Student: The target is a DUF1508 domain-containing protein from Methylobacterium.

Target sequence: MSDIQTDTYPFSLDVEPVGESGSLFQWSIRKNGKLHQRSDRKHPTEAKARAHGEAEIERLIRDRGR

Starting nanobody, numbered sequentially: QVQLQESGGGLVQAGGSLRLSCAASGSISSILFMDWDRQAPGKQRELVATIFKSGSTDYADSVKGRFTISRDNAKNTVYLQMNSLKPEDTAVYYCNANLLLSSGRIRTYWGQGTQVTVSS

Here is the predicted structure of the unmutated complex.
Amino acid sequence: MSDIQTDTYPFSLDVEPVGESGSLFQWSIRKNGKLHQRSDRKHPTEAKARAHGEAEIERLIRDRGR
Amino acid sequence: QVQLQESGGGLVQAGGSLRLSCAASGSISSILFMDWDRQAPGKQRELVATIFKSGSTDYADSVKGRFTISRDNAKNTVYLQMNSLKPEDTAVYYCNANLLLSSGRIRTYWGQGTQVTVSS
Repeated sequence: MSDIQTDTYPFSLDVEPVGESGSLFQWSIRKNGKLHQRSDRKHPTEAKARAHGEAEIERLIRDRGR
Repeated sequence: QVQLQESGGGLVQAGGSLRLSCAASGSISSILFMDWDRQAPGKQRELVATIFKSGSTDYADSVKGRFTISRDNAKNTVYLQMNSLKPEDTAVYYCNANLLLSSGRIRTYWGQGTQVTVSS
């Protein structure tokens, strides 16, 4: 029986610390492994960066279809 | 990982209604959005409706105004209310969940499907 799950969406979201001492956070969205979009601003927490990046993935999926 | 169980399919006359359910268990907090897809014999699987974590929804043009996707967070269940059914809506309906993994990738998990048959 094939229960193999496959990614059906080409997007991924990464959140990384940036700036001096790594105190700010930036998200990057990749499409098929290539950088597609990066946050315009740096965020004060990892959670805020991730939430903003998730909202942007939602927008991309709605705008570009599946 | 997440497990999905569809229910609510069946035989219905054209013009009738059905409500499909998709109960989710497992790593449900990681779900970014859930879809209903359908596949009719001899056709490719097509997207029917989406509900996002935010509560936003989206629909295929062929079902707009007739189908409604909704979510009951207390039951971890997504519904597809199908009204004004037509024979062309006949298909196996699949629920899927799209999880944002800690790796950053989006992984899709599928249910086993539920048959909807609309007779004229």

Every structure and binding effect here is computed rather than measured.

The first trial is I to T at binder position 106, in CDR3. What happens?

Tutor: It is predicted to destabilize the complex greatly. I106 rests against I57 in the target's helix, while the threonine variant has no reliable binding pose. A smaller, polar side chain probably serves that hydrophobic contact poorly. The starting design remains the parent, meaning the best design so far.

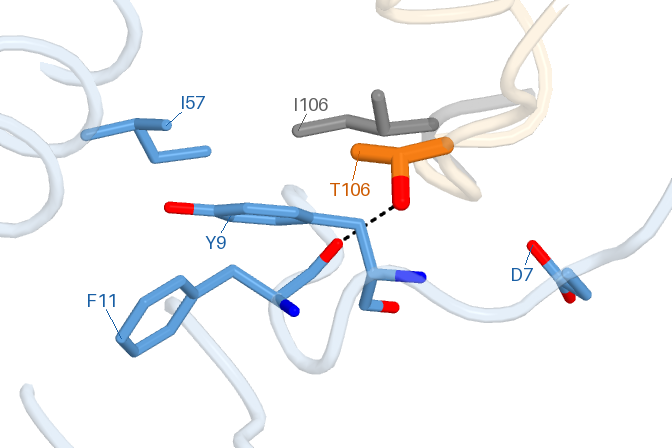
I to T at 106 near target D7, Y9, F11 and I57, with the old side chain gray, the new one orange and target residues blue. Throughout, dashed lines are the polar contacts of just the one model drawn; the text counts only contacts that most of the models share.

Student: What about I to Y at position 106?

Tutor: This too is predicted to destabilize the complex greatly, so the parent stays. No trustworthy pose emerges. Tyrosine offers plenty of nonpolar surface, but its rigid ring and hydroxyl may not fit where isoleucine meets target I57.

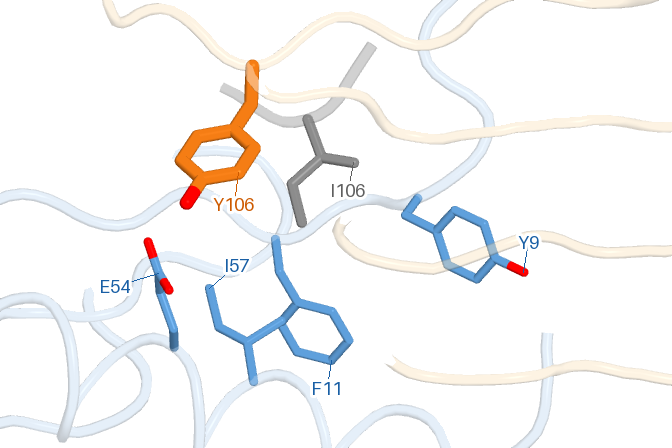
I to Y at 106, overlaid on the parent's pose, with target Y9, F11, E54 and I57.

Student: And L to F at position 32, in CDR1?

Tutor: Predicted stability is about the same, and the parent is kept. Leucine touches target E54, and the ring extends that to I57, E58 and I61. Elsewhere, binder D35 trades its salt bridge from target R66 to R64, and binder I106 moves from target I57 to Y9. The contacts seem rearranged without net benefit.

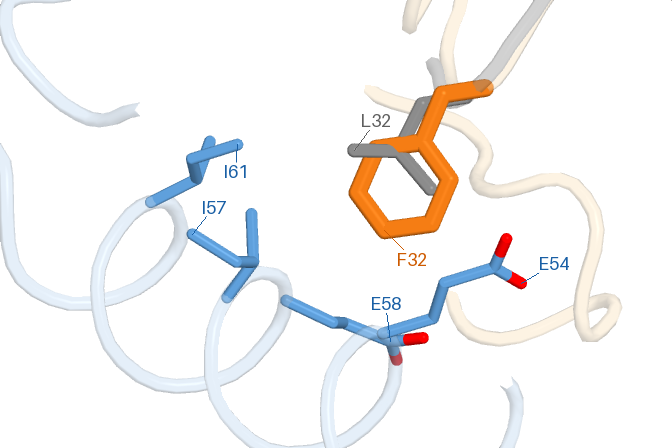
L to F at 32, with target E54, I57, E58 and I61.

Student: What does I to L at position 106 do?

Tutor: It is predicted to stabilize the complex, and this design becomes the parent. Instead of touching target I57, L106 lies against Y9 and makes a backbone-to-backbone hydrogen bond with F11 in the target's strand. Binder L100 picks up I57, though binder T57 loses its backbone hydrogen bond to target R62. Leucine is equally hydrophobic but branches farther from the backbone, which may let the loop settle against the strand.

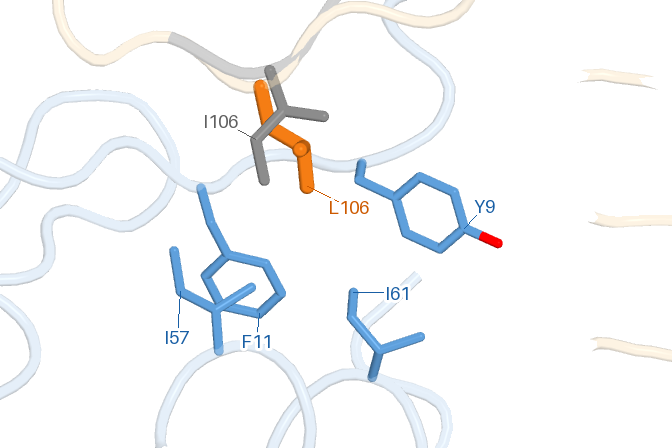
I to L at 106, with target Y9, F11, I57 and I61.

Student: Next come F to Y at position 33, G to N at 104 and T to Y at 108, together.

Tutor: The combination is predicted to destabilize the complex severely and is dropped. In the parent, F33 contacts target Y9 and I61, G104 pairs its backbone with target L13, and T108 sits against target T8. The variant cannot be placed with confidence. All three replacements add bulk, but this trial cannot assign blame.

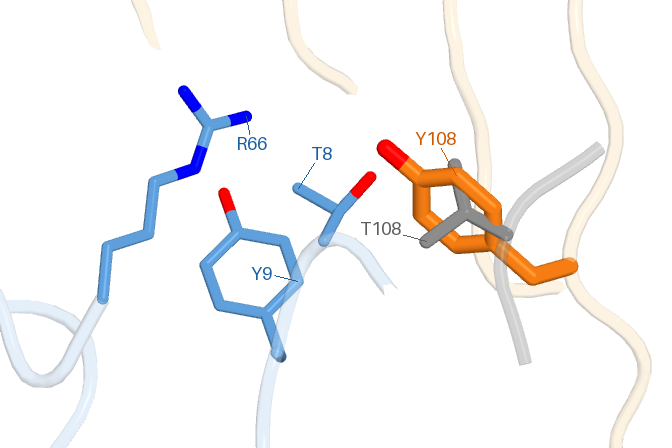
T to Y at 108, overlaid on the parent's pose, with target T8, Y9 and R66.

Student: How does F to L at position 33, in CDR1, fare?

Tutor: The prediction is a large stabilization of the complex, giving a new parent. Leucine keeps both target partners, Y9 and I61. Binder D58 gains a salt bridge with target R62, and binder T108 a backbone hydrogen bond to target D7. I infer that the smaller hydrophobic side chain lets the surrounding surfaces meet better.

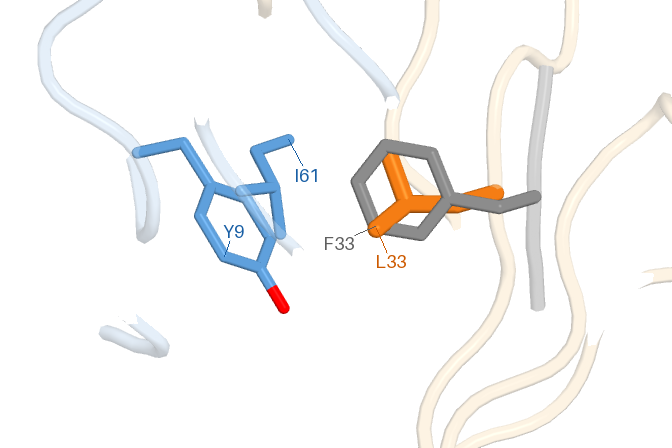
F to L at 33, with target Y9 and I61.

Student: And from there, L to Y at position 33?

Tutor: That is predicted to destabilize the complex sharply, so leucine stays. With tyrosine, no dependable pose is found. The space by target Y9 and I61 accepted phenylalanine, so the added hydroxyl may crowd it or be buried without a partner.

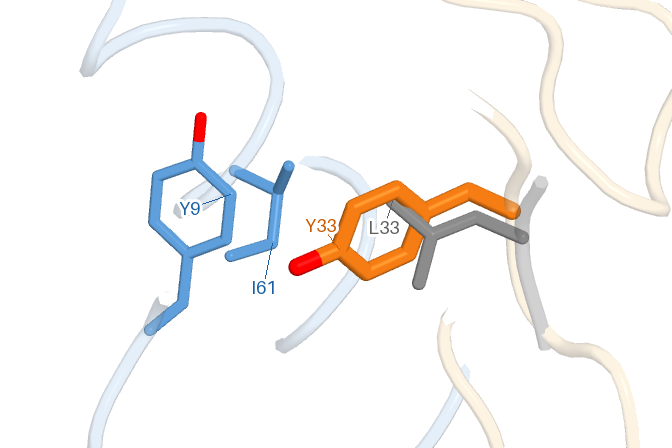
L to Y at 33, with target Y9 and I61.

Student: What about L to V at position 100, in CDR3?

Tutor: Valine is predicted to destabilize the complex and is not kept. Leucine reaches both L13 in the target's strand and E54 in its helix, whereas valine only grazes L13. It is probably too short to span the two.

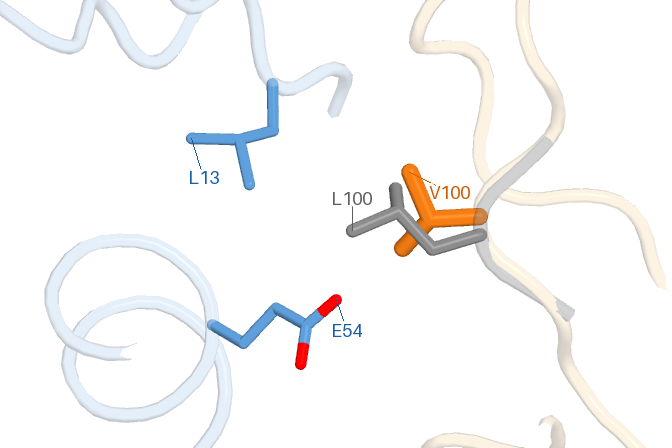
L to V at 100, with target L13 and E54.

Student: What does L to F at position 32 do in the current parent?

Tutor: Again it leaves predicted stability essentially unchanged, and leucine stays. The ring adds target E58 to the existing E54 and I57 contacts. However, binder D58 loses its salt bridge with target R62, and binder L100 and L106 lose target L13 and Y9, respectively. Gains and losses may cancel.

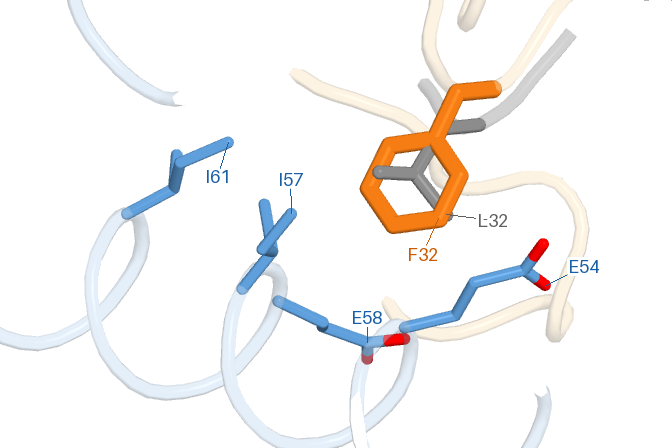
L to F at 32, with target E54, I57, E58 and I61.

Student: Next is T to I at position 108, in CDR3.

Tutor: A large destabilization of the complex is predicted, so the parent stands. Threonine hydrogen-bonds to both the side chain and backbone of target T8, and through its own backbone to D7. Isoleucine touches T6 and T8 but makes none of those bonds. Binder D58 also loses target R62, and binder L106 loses Y9. This target loop seems to need the hydroxyl more than extra nonpolar surface.

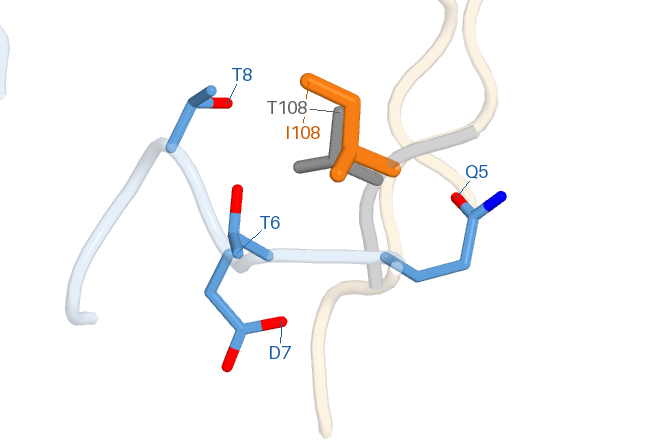
T to I at 108, with target Q5, T6, D7 and T8.

Student: And F to A at position 52, in CDR2?

Tutor: Alanine is predicted to destabilize the complex strongly and is discarded. Phenylalanine covers E58, I61 and R62 on the target's helix, while alanine reaches only E58. The pose shifts, separating binder L33 from target Y9 and binder D58 from target R62. The ring probably helps set the binder's position on the helix.

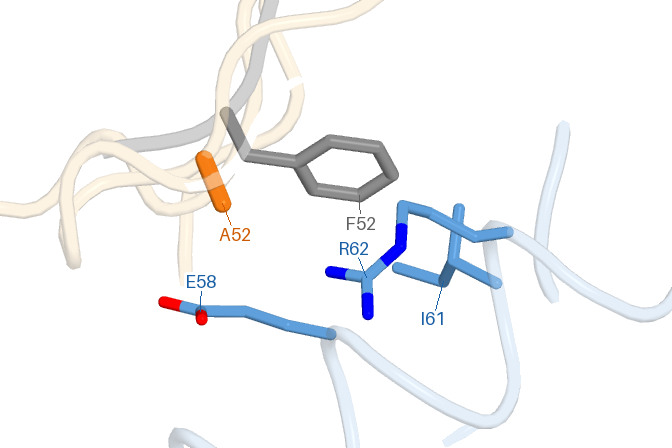
F to A at 52, with target E58, I61 and R62.

Student: What comes of S to R at position 103, in CDR3?

Tutor: The complex is predicted to be about as stable as before, so serine stays. Both residues merely brush target D14, and no salt bridge forms despite the opposite charges. Binder S102 gains a backbone hydrogen bond to target R50, with no evident benefit.

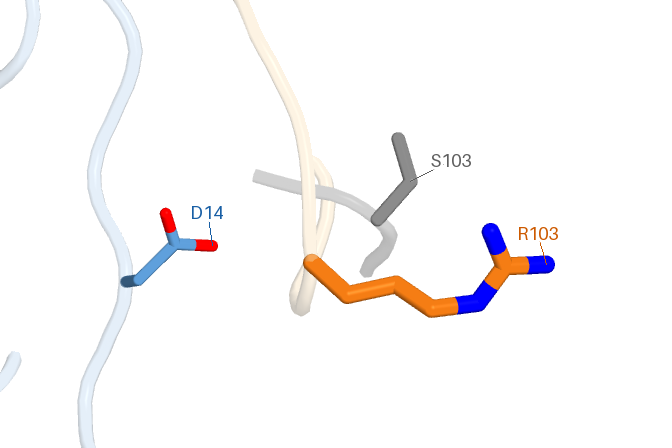
S to R at 103, with target D14.

Student: How about T to Y at position 108 alone?

Tutor: It is predicted to destabilize the complex heavily, and the parent is retained. Threonine's bonds with target D7 and T8 give way to a model with no credible pose. Tyrosine has a hydroxyl too, but presumably holds it too far out. This replacement could by itself account for the earlier triple's result, though its two companions are not thereby cleared.

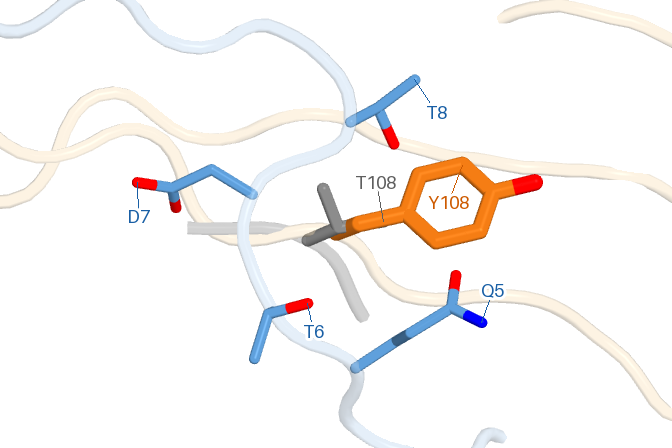
T to Y at 108, with target Q5, T6, D7 and T8.

Student: Now take F to W at position 52, T to D at 57 and R to T at 107, together.

Tutor: Together they are predicted to stabilize the complex, and all three enter the new parent. W52 covers the same target E58, I61 and R62 with a broader ring. D57, also in CDR2, loses threonine's backbone hydrogen bond to target R62 and hardly contacts it. In CDR3, T107 exchanges arginine's salt bridge with target D7 for a hydrogen bond, and also touches Q5.

Meanwhile, binder T108 switches its backbone bond from target D7 to T6, and binder L33 loses target I61. Better helix coverage or a closer fit to the loop could explain the gain, but no single replacement can be credited.

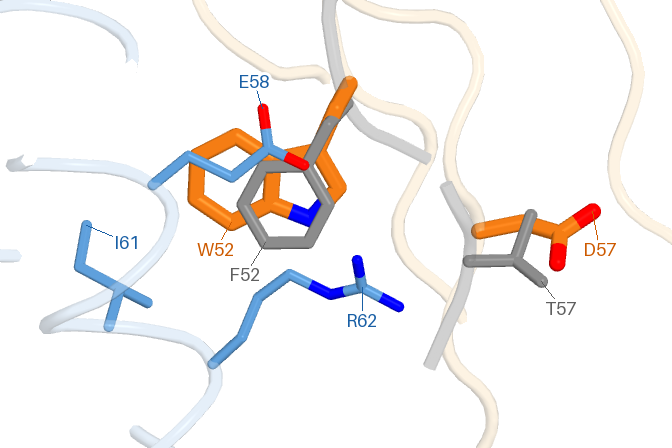
F to W at 52 and T to D at 57, with target E58, I61 and R62.

Student: What follows from L to V at position 33?

Tutor: Valine is predicted to destabilize the complex greatly, so leucine remains. The shorter side chain scarcely reaches target Y9. Binder D35, S56 and T107 lose hydrogen bonds to target Y9, E58 and D7, respectively. New contacts, including a bond from binder S30 to target E54, apparently do not compensate. Since leucine also beats phenylalanine and tyrosine, the site seems to want an intermediate size.

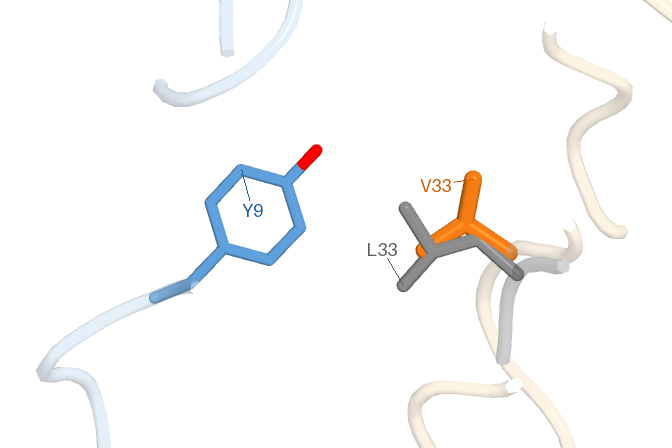
L to V at 33, with target Y9.

Student: And T to I at position 107?

Tutor: This is predicted to destabilize the complex, leaving the parent in place. Threonine touches target Q5 and hydrogen-bonds to D7, while isoleucine only skims Q5, T6 and D7. Both branch near the backbone, so the missing hydroxyl or the added bulk is the likely cause.

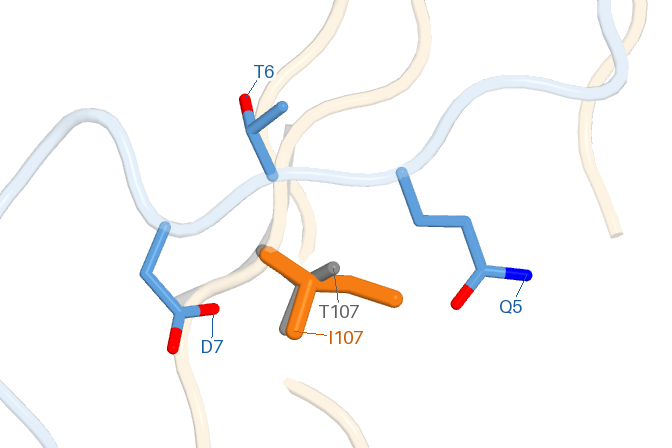
T to I at 107, with target Q5, T6 and D7.

Student: What about W to H at position 52, L to Y at 100 and R to N at 105, together?

Tutor: The set is predicted to destabilize the complex severely and is not adopted. In the parent, W52 covers the target's helix, L100 spans target L13 and E54, and R105 forms a salt bridge with target D7. The variant yields no convincing pose. A smaller ring, crowding at 100 and the lost charge could each contribute, but their effects cannot be separated.

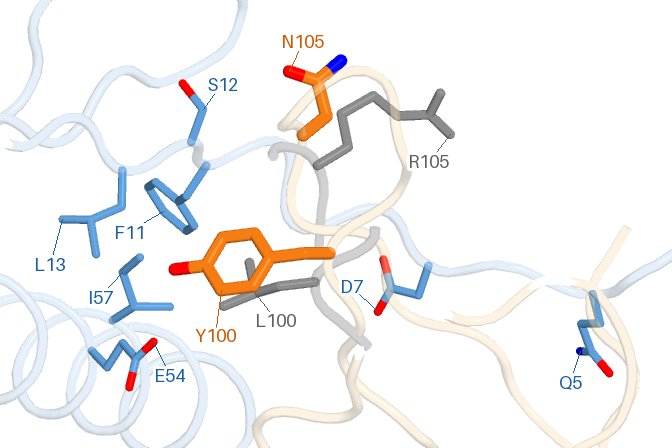
L to Y at 100 and R to N at 105, with target Q5, D7, F11, S12, L13, E54 and I57.

Student: And T to Q at position 107?

Tutor: Glutamine is predicted to destabilize the complex, so threonine stays. It loses the target Q5 contact and the D7 hydrogen bond, keeping only a faint touch on D7. Polarity alone seems insufficient, and a short side chain probably places the hydrogen-bonding group better.

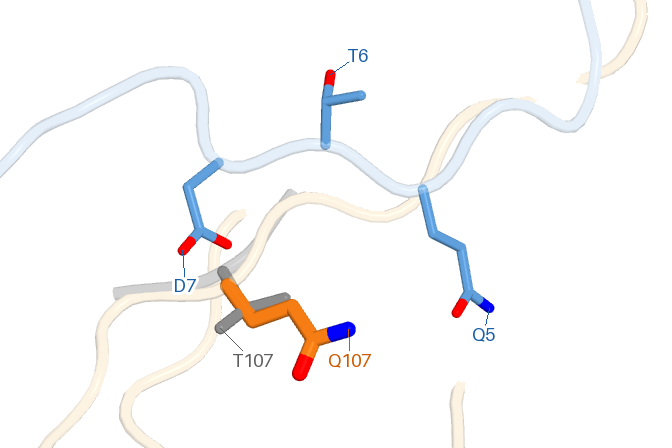
T to Q at 107, with target Q5, T6 and D7.

Student: Which design comes out best overall?

Tutor: The current parent, carrying L33, W52, D57, L106 and T107. Its complex is predicted to be far more stable than the starting one, with a confidently modelled interface.

Final sequence: QVQLQESGGGLVQAGGSLRLSCAASGSISSILLMDWDRQAPGKQRELVATIWKSGSDDYADSVKGRFTISRDNAKNTVYLQMNSLKPEDTAVYYCNANLLLSSGRLTTYWGQGTQVTVSS

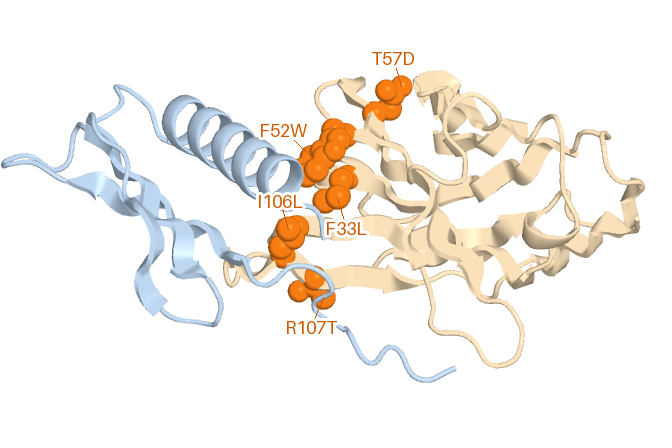
The whole final complex, with the target pale blue, the binder pale orange and side chains that differ from the start as orange spheres.

Student: So what does this target want from a binder?

Tutor: The predictions favor well-fitted leucines at binder positions 33 and 106 against target Y9, and at 100 between target L13 and E54. They favor a large aromatic at 52, over target E58, I61 and R62, and threonines at 107 and 108 to hydrogen-bond with the loop around target D7 and T8.

Around these, the model retains backbone bonds from binder 104 and 106 to the target's strand, and salt bridges from binder D35 and D37 to target R66, K53 to E54, D58 to R62 and R105 to D7.

The predictions argue against tyrosine at 33, 106 or 108, valine at 33 or 100, alanine at 52, threonine at 106, and isoleucine or glutamine in place of threonine at 107. Isoleucine at 108 is also strongly disfavored, while the larger side chains tried at 32 and 103 bring no predicted gain.